The target was an XkdN-like protein from Eubacteriales, and the sequence used may represent a single domain of it. The binding site combined a helix and loop near its N-terminus, a short stretch further along the chain, and the helices and connecting loop at its C-terminus. The binder was an 88-residue minibinder. All structures and effects on binding described here were computational predictions, not measurements.

Target sequence: MSSLQEILNLNVVDNITHYVEISNRLKDKNGDNLKFKIRPISFEELNRLKRKSTFIDKNGQAIIDEGKLNTLCIIESTLEPSFKDIKSMEKLNTNTPEQYLNKVLLAGEIERLIKEILIISGFMESIDELVCDIKN

Starting binder sequence: SREELREELEQVYAYAEQNLRLAFRQLLRIKRENPAAFLDAIAEVDRQFRGMGAIVFENVADDPELAREQREKWQLIFDAIDEIAAAQ

This is the structural model for those sequences.
Amino acid sequence: MSSLQEILNLNVVDNITHYVEISNRLKDKNGDNLKFKIRPISFEELNRLKRKSTFIDKNGQAIIDEGKLNTLCIIESTLEPSFKDIKSMEKLNTNTPEQYLNKVLLAGEIERLIKEILIISGFMESIDELVCDIKN
Amino acid sequence: SREELREELEQVYAYAEQNLRLAFRQLLRIKRENPAAFLDAIAEVDRQFRGMGAIVFENVADDPELAREQREKWQLIFDAIDEIAAAQ
């Protein structure tokens, strides 16, 4: 095992969950905006989901289906509500978590949810902005 | 090969950037919730990332062009941590 590979093995993403609001139409039983419970995605998890979202185009080039990648990230990282719940999928006549997710969330909600997941996972924020926030 | 090494170095740097963002989010939390630990936390982040950089620099020591490229890239990480430390 190379010493570079050892770097990739040293750090594990903290699995601290967060609650986020990404929809004004989805309500809980009290009438408040539904809070989504999400967890960080590790570097290894993201790479695996990228491979699952990759297809070969007609020219033999590997292309990432970004919509599929975002969908898979949401499914893996959202703990409540679960997009893997079989009873919920059956209730809406869906056969896959992807079908279920696309039936229950609007495109804008999906975009907001993936943004929150990537932020807590350390894949999206500007390092310069974080430095400024810490200094101030 | 050199191309394979560049790909591995790219993966390592991307991994380091992810961990840097997570470390900085943790520094924000520590500053707000446990300020007595903040300076020690900064020092530990600095040690950790300089340690990763040292491993990278060892792996490119025989290639002056790659070594210069990697030292320039990793200096951006060190400068970000140093900027936080200097503000204290």

In the starting model, binder helix 1 ran along the site from target L4 to target I134. Helix 2 mainly met the target's N-terminal helix, and helix 3 met its C-terminal end. Each step made one substitution in the binder and was compared with the reference, meaning the best design up to that point.

In step 1, Y15V in helix 1 was predicted to be advantageous. The tyrosine had rested against target I7, L8 and F43 and hydrogen-bonded to the backbone of target L8 and N11, whereas the valine kept only the F43 contact. A compact hydrophobic side chain may have been easier to accommodate, but the contacts alone did not explain the gain. Y15V was carried into the reference.

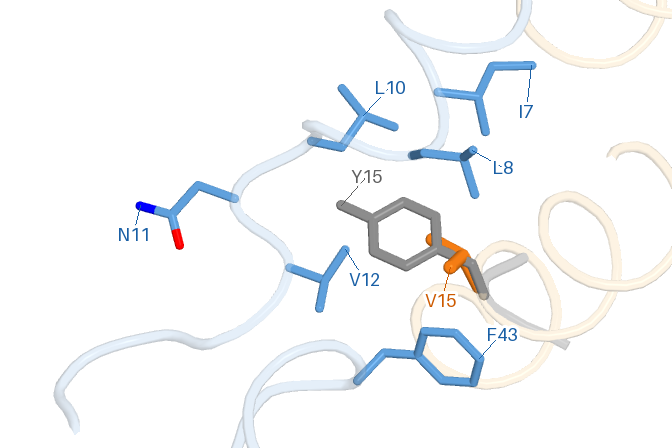
Y15V is shown with target I7, L8, N11 and F43, with the old side chain in gray, the new one in orange and target residues in blue. Dashes in these pictures mark polar contacts in a single prediction; some don't hold up in repeat predictions, and the text doesn't count them.

Step 2 introduced R21V in helix 1, which was predicted to be severely damaging. The arginine had hydrogen-bonded to the backbone of target G122 and E125 while lying against L130. Valine touched target G122, I127 and L130 but could not form those bonds. Binder R25 found new backbone partners in target I119 and I120, yet binder Q18 and L22 lost contact with target G122. The arginine therefore appeared to anchor the helix to this loop, and it was retained.

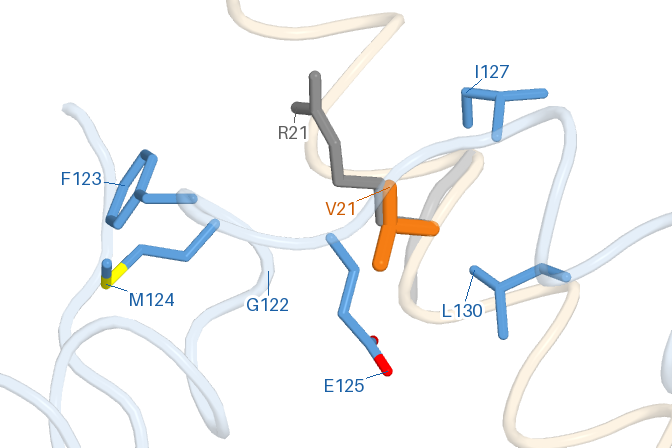
R21V is shown with target G122, E125, I127 and L130.

E8Q, in step 3, was predicted to be tolerated, with no appreciable effect. Glutamate and glutamine both lay against target L4 from the early part of helix 1, suggesting that this contact did not depend on charge. The reference was unchanged.

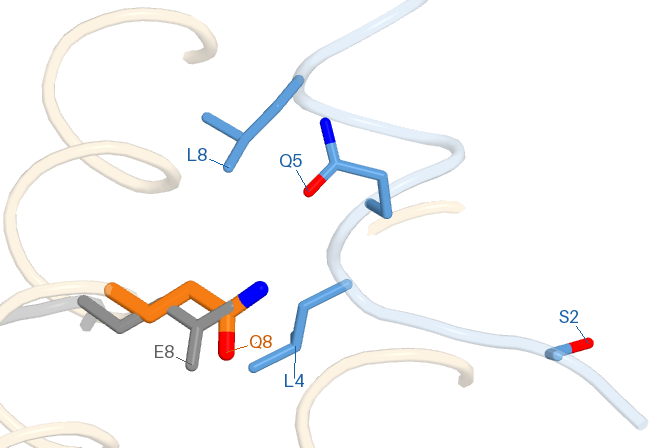
E8Q is shown with target L4, Q5 and L8.

For R25Y in step 4, the prediction was severely damaging. This helix 1 arginine had formed a salt bridge with target E125, which the tyrosine exchanged for contact with target I119. Binder Q18 and L22 also lost their packing against target G122. Either the missing charge or the bulk of the ring could have unsettled the helix along the loop. R25 was kept.

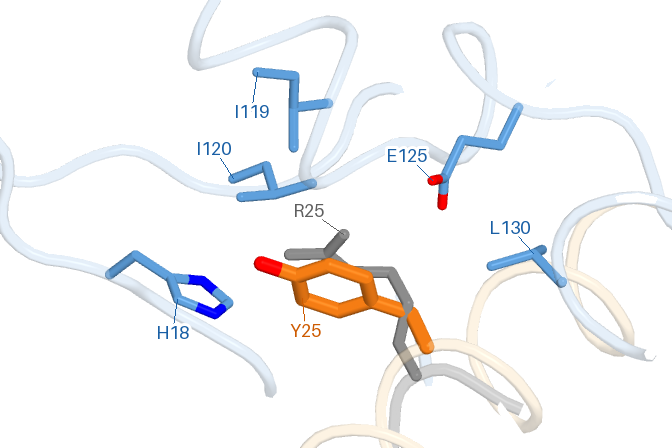
R25Y is shown with target I119 and E125.

In step 5, N19Q in helix 1 was predicted to be advantageous. In the reference, the asparagine had simply touched target V12. Glutamine, longer by a methylene, reached target L10 and hydrogen-bonded to the backbone of target N11, while binder V15 gained contact with target I7 and L10. The extra length probably brought the amide within range of the loop's main chain. This variant became the reference.

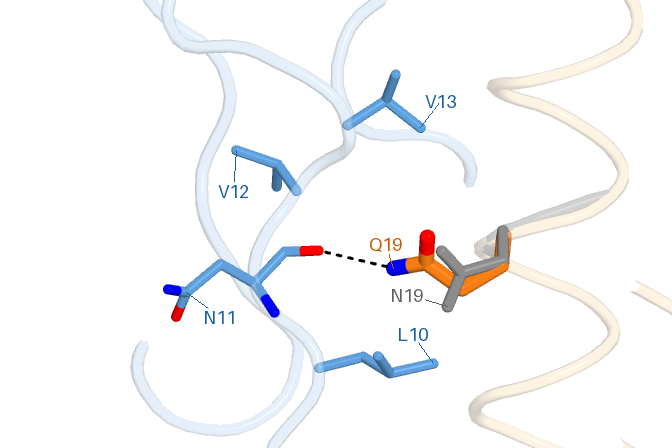
N19Q is shown with target L10, N11 and V12.

Step 6 made Q11E in helix 1, a substitution predicted to be neutral. The glutamine had only grazed target L8, and the glutamate settled against target L8 and F43. Any benefit from closer packing may have been offset by placing a charge beside hydrophobic side chains. The substitution was not adopted.

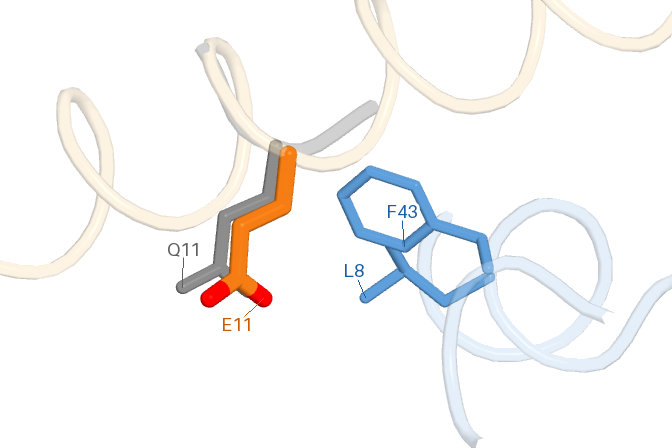
Q11E is shown with target L8 and F43.

L22H, in step 7, was predicted to be damaging. From the middle of helix 1, the leucine had touched target V12, S121 and G122, spanning the N-terminal and C-terminal parts of the site. Histidine gave up these contacts to lie against target D14 and hydrogen-bond with it, and binder Q18 lost a bond to the backbone of target I41. The new polar interaction apparently did not make up for the leucine's fit, so L22 stayed.

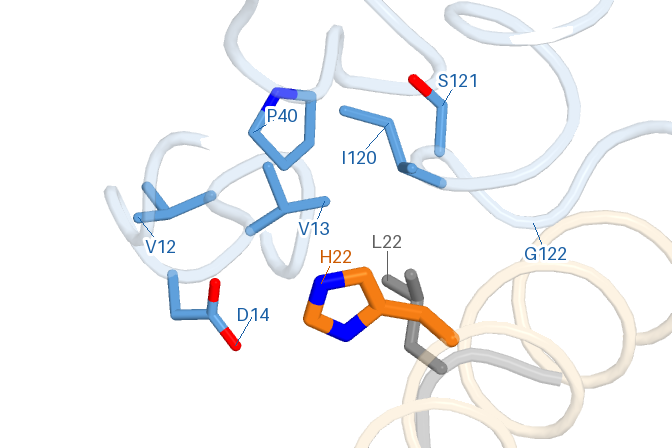
L22H is shown with target V12, D14, S121 and G122.

In step 8, V12A in binder helix 1 was predicted to be tolerated, leaving the design about level with the reference. Valine had touched target L4, I7 and L8, but alanine reached only I7. Contacts from binder E8 to target L4 and from binder V15 to target L10 also disappeared. Packing at this end of the helix seemed to allow some slack. The reference kept its valine.

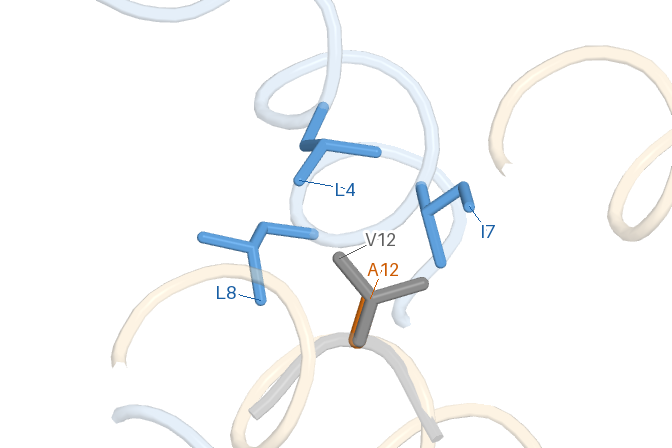
Binder V12A is shown with target L4, I7 and L8.

Step 9 brought R25K, for which the predicted effect was neutral. Lysine preserved the salt bridge to target E125 and added a hydrogen bond to the backbone of target I119, and binder Q18 gained one to the backbone of target F43. Taken with R25Y, this suggested that the position needed a flexible, positively charged side chain, with either basic residue serving. The reference was unchanged.

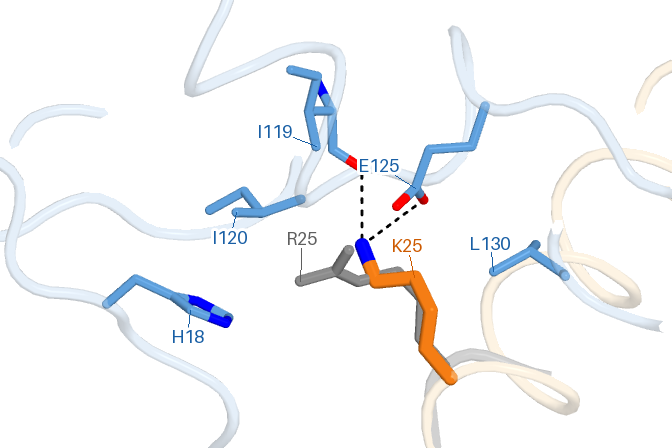
R25K is shown with target I119 and E125.

In step 10, Q26N in helix 1 was predicted to be advantageous. The glutamine had no persistent partner on the target, whereas the shorter asparagine rested against target V13. Binder Q19 now touched target V12 and hydrogen-bonded to the backbone of target L10 and V12. Binder V15 lost contact with target I7 and L10, and binder Q18 lost its bond to target I41. The gain may have come from a better seating of the target's N-terminal loop against the helix. Q26N was carried forward.

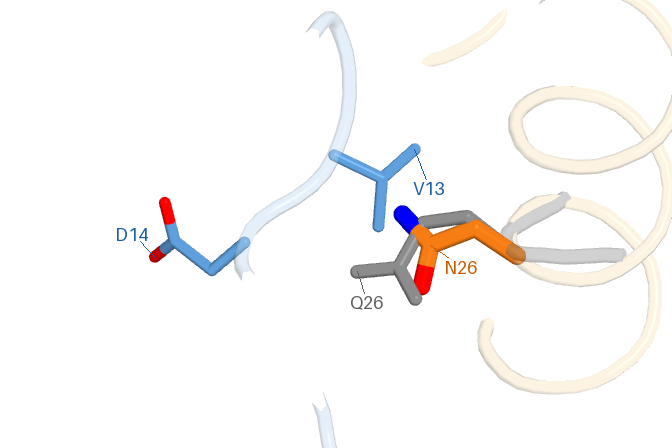
Q26N is shown with target V13 and D14.

L22F, in step 11, was predicted to be strongly damaging. The leucine had been lying against target S121 and G122. Phenylalanine kept S121 and reached target V13, D14 and P40, but binder Q19 lost its backbone bonds to target L10 and V12, and binder R21 lost its bond to target G122. As with histidine, a rigid ring seemed to fit poorly between the two parts of the site, here at the expense of neighbouring hydrogen bonds. L22 was retained.

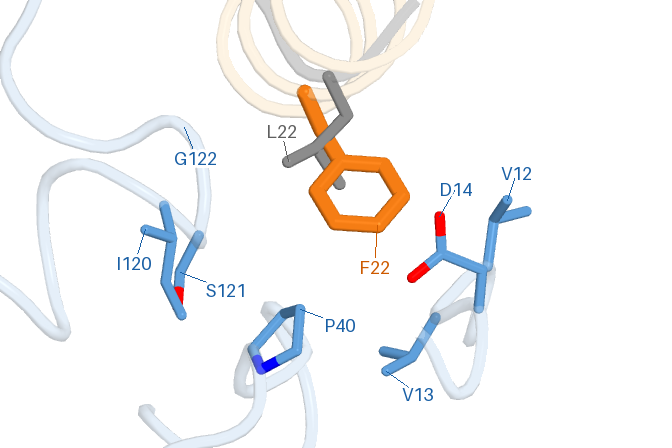
L22F is shown with target V13, D14, P40, S121 and G122.

Step 12 placed I84Y in helix 3, and the prediction was severely damaging. Both side chains touched target V131 and I134. With tyrosine, however, binder F24 lost contact with target I134, and binder E17 and R21 with target I127, although binder Q18 regained its bond to target I41. The larger ring may have crowded the target's C-terminal helix and shifted it relative to binder helix 1. The isoleucine was kept.

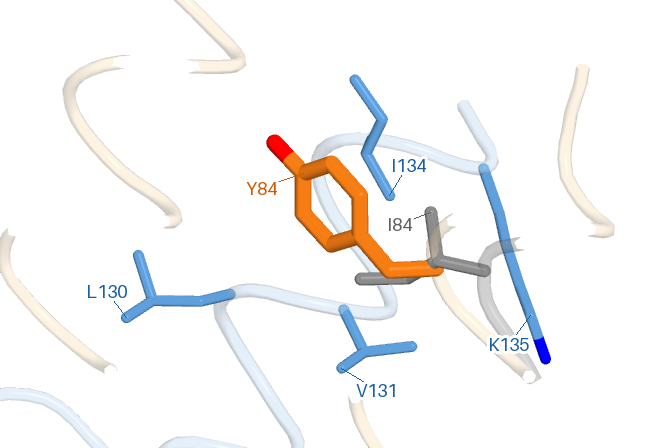
I84Y is shown with target V131 and I134.

In step 13, L20S in helix 1 was predicted to be highly damaging. Leucine had covered target I127, which the small, polar serine hardly reached. Binder Q18 and L22 lost contact with target G122, and binder Q19 lost its bond to target L10. New contacts elsewhere, including binder R21 with target S126 and binder R25 with target L130, did not compensate. Hydrophobic cover over I127 probably helped position the helix, and L20 stayed.

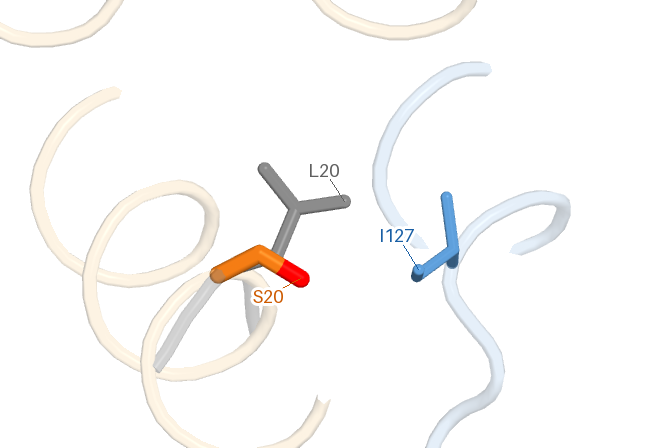
L20S is shown with target I127.

E17Q, in step 14, was predicted to be tolerated, with essentially no change. This helix 1 position also bordered target I127, and glutamine maintained the contact that glutamate had made. The similar shape of the two side chains presumably mattered more than their charge. The substitution was not carried forward.

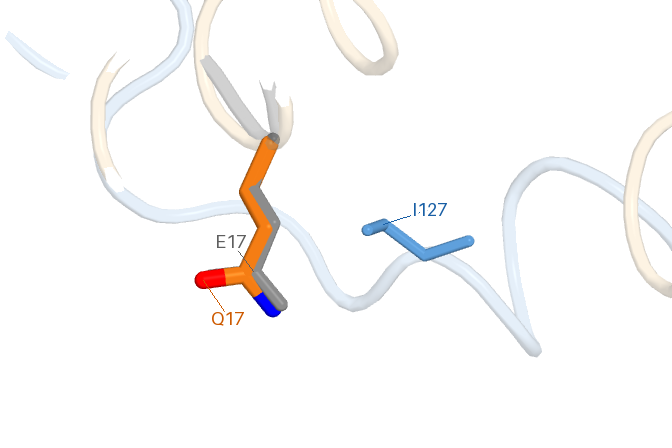
E17Q is shown with target I127.

For F24Y in step 15, the predicted effect was damaging. From helix 1, both rings sat against the hydrophobic face formed by target I127, L130, V131 and I134. Binder Q19 nevertheless lost its backbone bonds to target L10 and V12, and binder R25 its packing against target E125, while some new packing appeared around the target's N-terminal loop. The added hydroxyl may have been poorly suited to such nonpolar surroundings. F24 was retained.

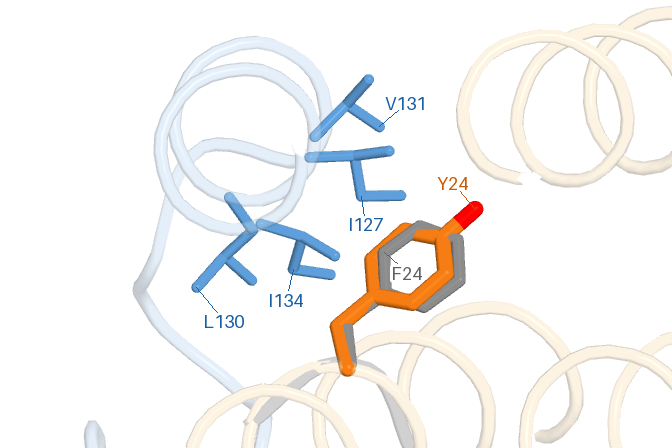
F24Y is shown with target I127, L130, V131 and I134.

Step 16 made F24V, which was predicted to be damaging. Valine touched target L130 and I134 but no longer reached I127 or V131. Binder V15 also lost contact with target L8, binder Q19 its bond to target L10, and binder R25 its packing against target E125. Together with F24Y, this suggested that the position needed a side chain both large and wholly nonpolar. The reference was unchanged.

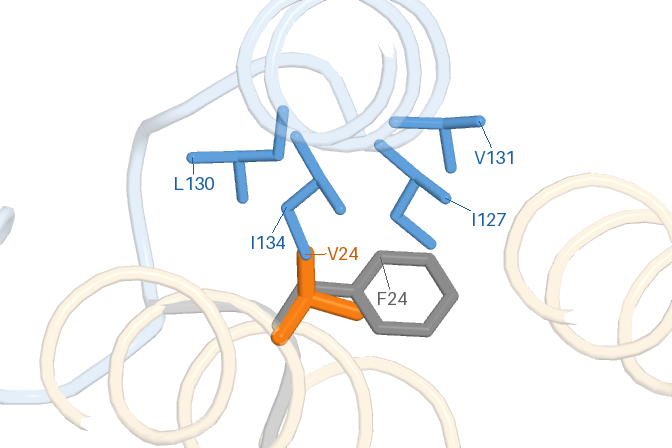
F24V is shown with target I127, L130, V131 and I134.

In step 17, Q19N restored the starting residue and was predicted to be severely damaging. Asparagine still touched target V12 but lacked the glutamine's hydrogen bonds to the backbone of target L10 and V12. Binder V15, N26 and Q48 lost contact with target L8, V13 and V12, respectively, although binder Q18 gained contact with target F43. The longer amide thus appeared to hold the loop where other binder residues could meet it. Q19 was kept.

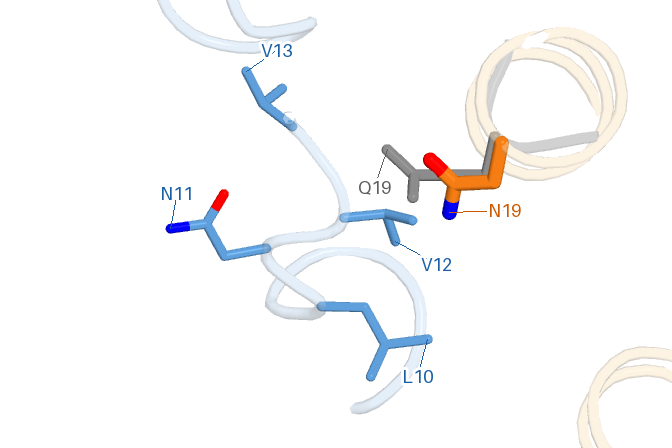
Q19N is shown with target L10, N11, V12 and V13.

The best design overall was the reference established in step 10, carrying Y15V, N19Q and Q26N. It was predicted to be far better than the starting binder, and its interface was modelled with confidence.

Final binder sequence: SREELREELEQVYAVAEQQLRLAFRNLLRIKRENPAAFLDAIAEVDRQFRGMGAIVFENVADDPELAREQREKWQLIFDAIDEIAAAQ

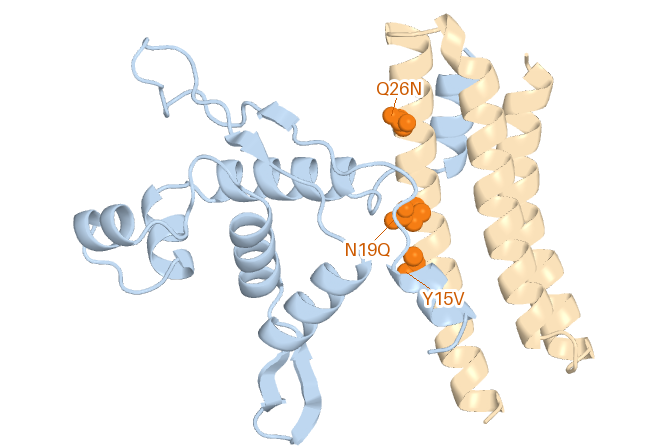
The final complex is shown with the target in pale blue, the binder in pale orange and the side chains that differed from the start as orange spheres.

Overall, the predictions favored a binder that paired close hydrophobic packing with polar side chains able to reach the target's loops. Against the target's C-terminal helix, from I127 to I134, they favored leucine at binder position 20, phenylalanine at 24 and isoleucine at 84. Along the target loop from G122 to E125, they favored arginine at binder position 21 for backbone hydrogen bonds, arginine or lysine at 25 for the salt bridge, and leucine at 22. Toward the target's N-terminal segment and F43, they favored a compact valine at binder position 15, a glutamine at 19 long enough to reach the backbone, and an asparagine at 26 beside target V13.

Binder positions 8, 11, 12 and 17 accepted the modest substitutions tried. The predictions argued against rings at binder positions 22, 25 and 84, shorter side chains at 19, 20, 21 and 24, and a hydroxyl on the ring at 24. Additional contacts at a substituted position were not in themselves a sign of better predicted binding, particularly when neighbouring residues lost their hydrogen bonds to the target's backbone.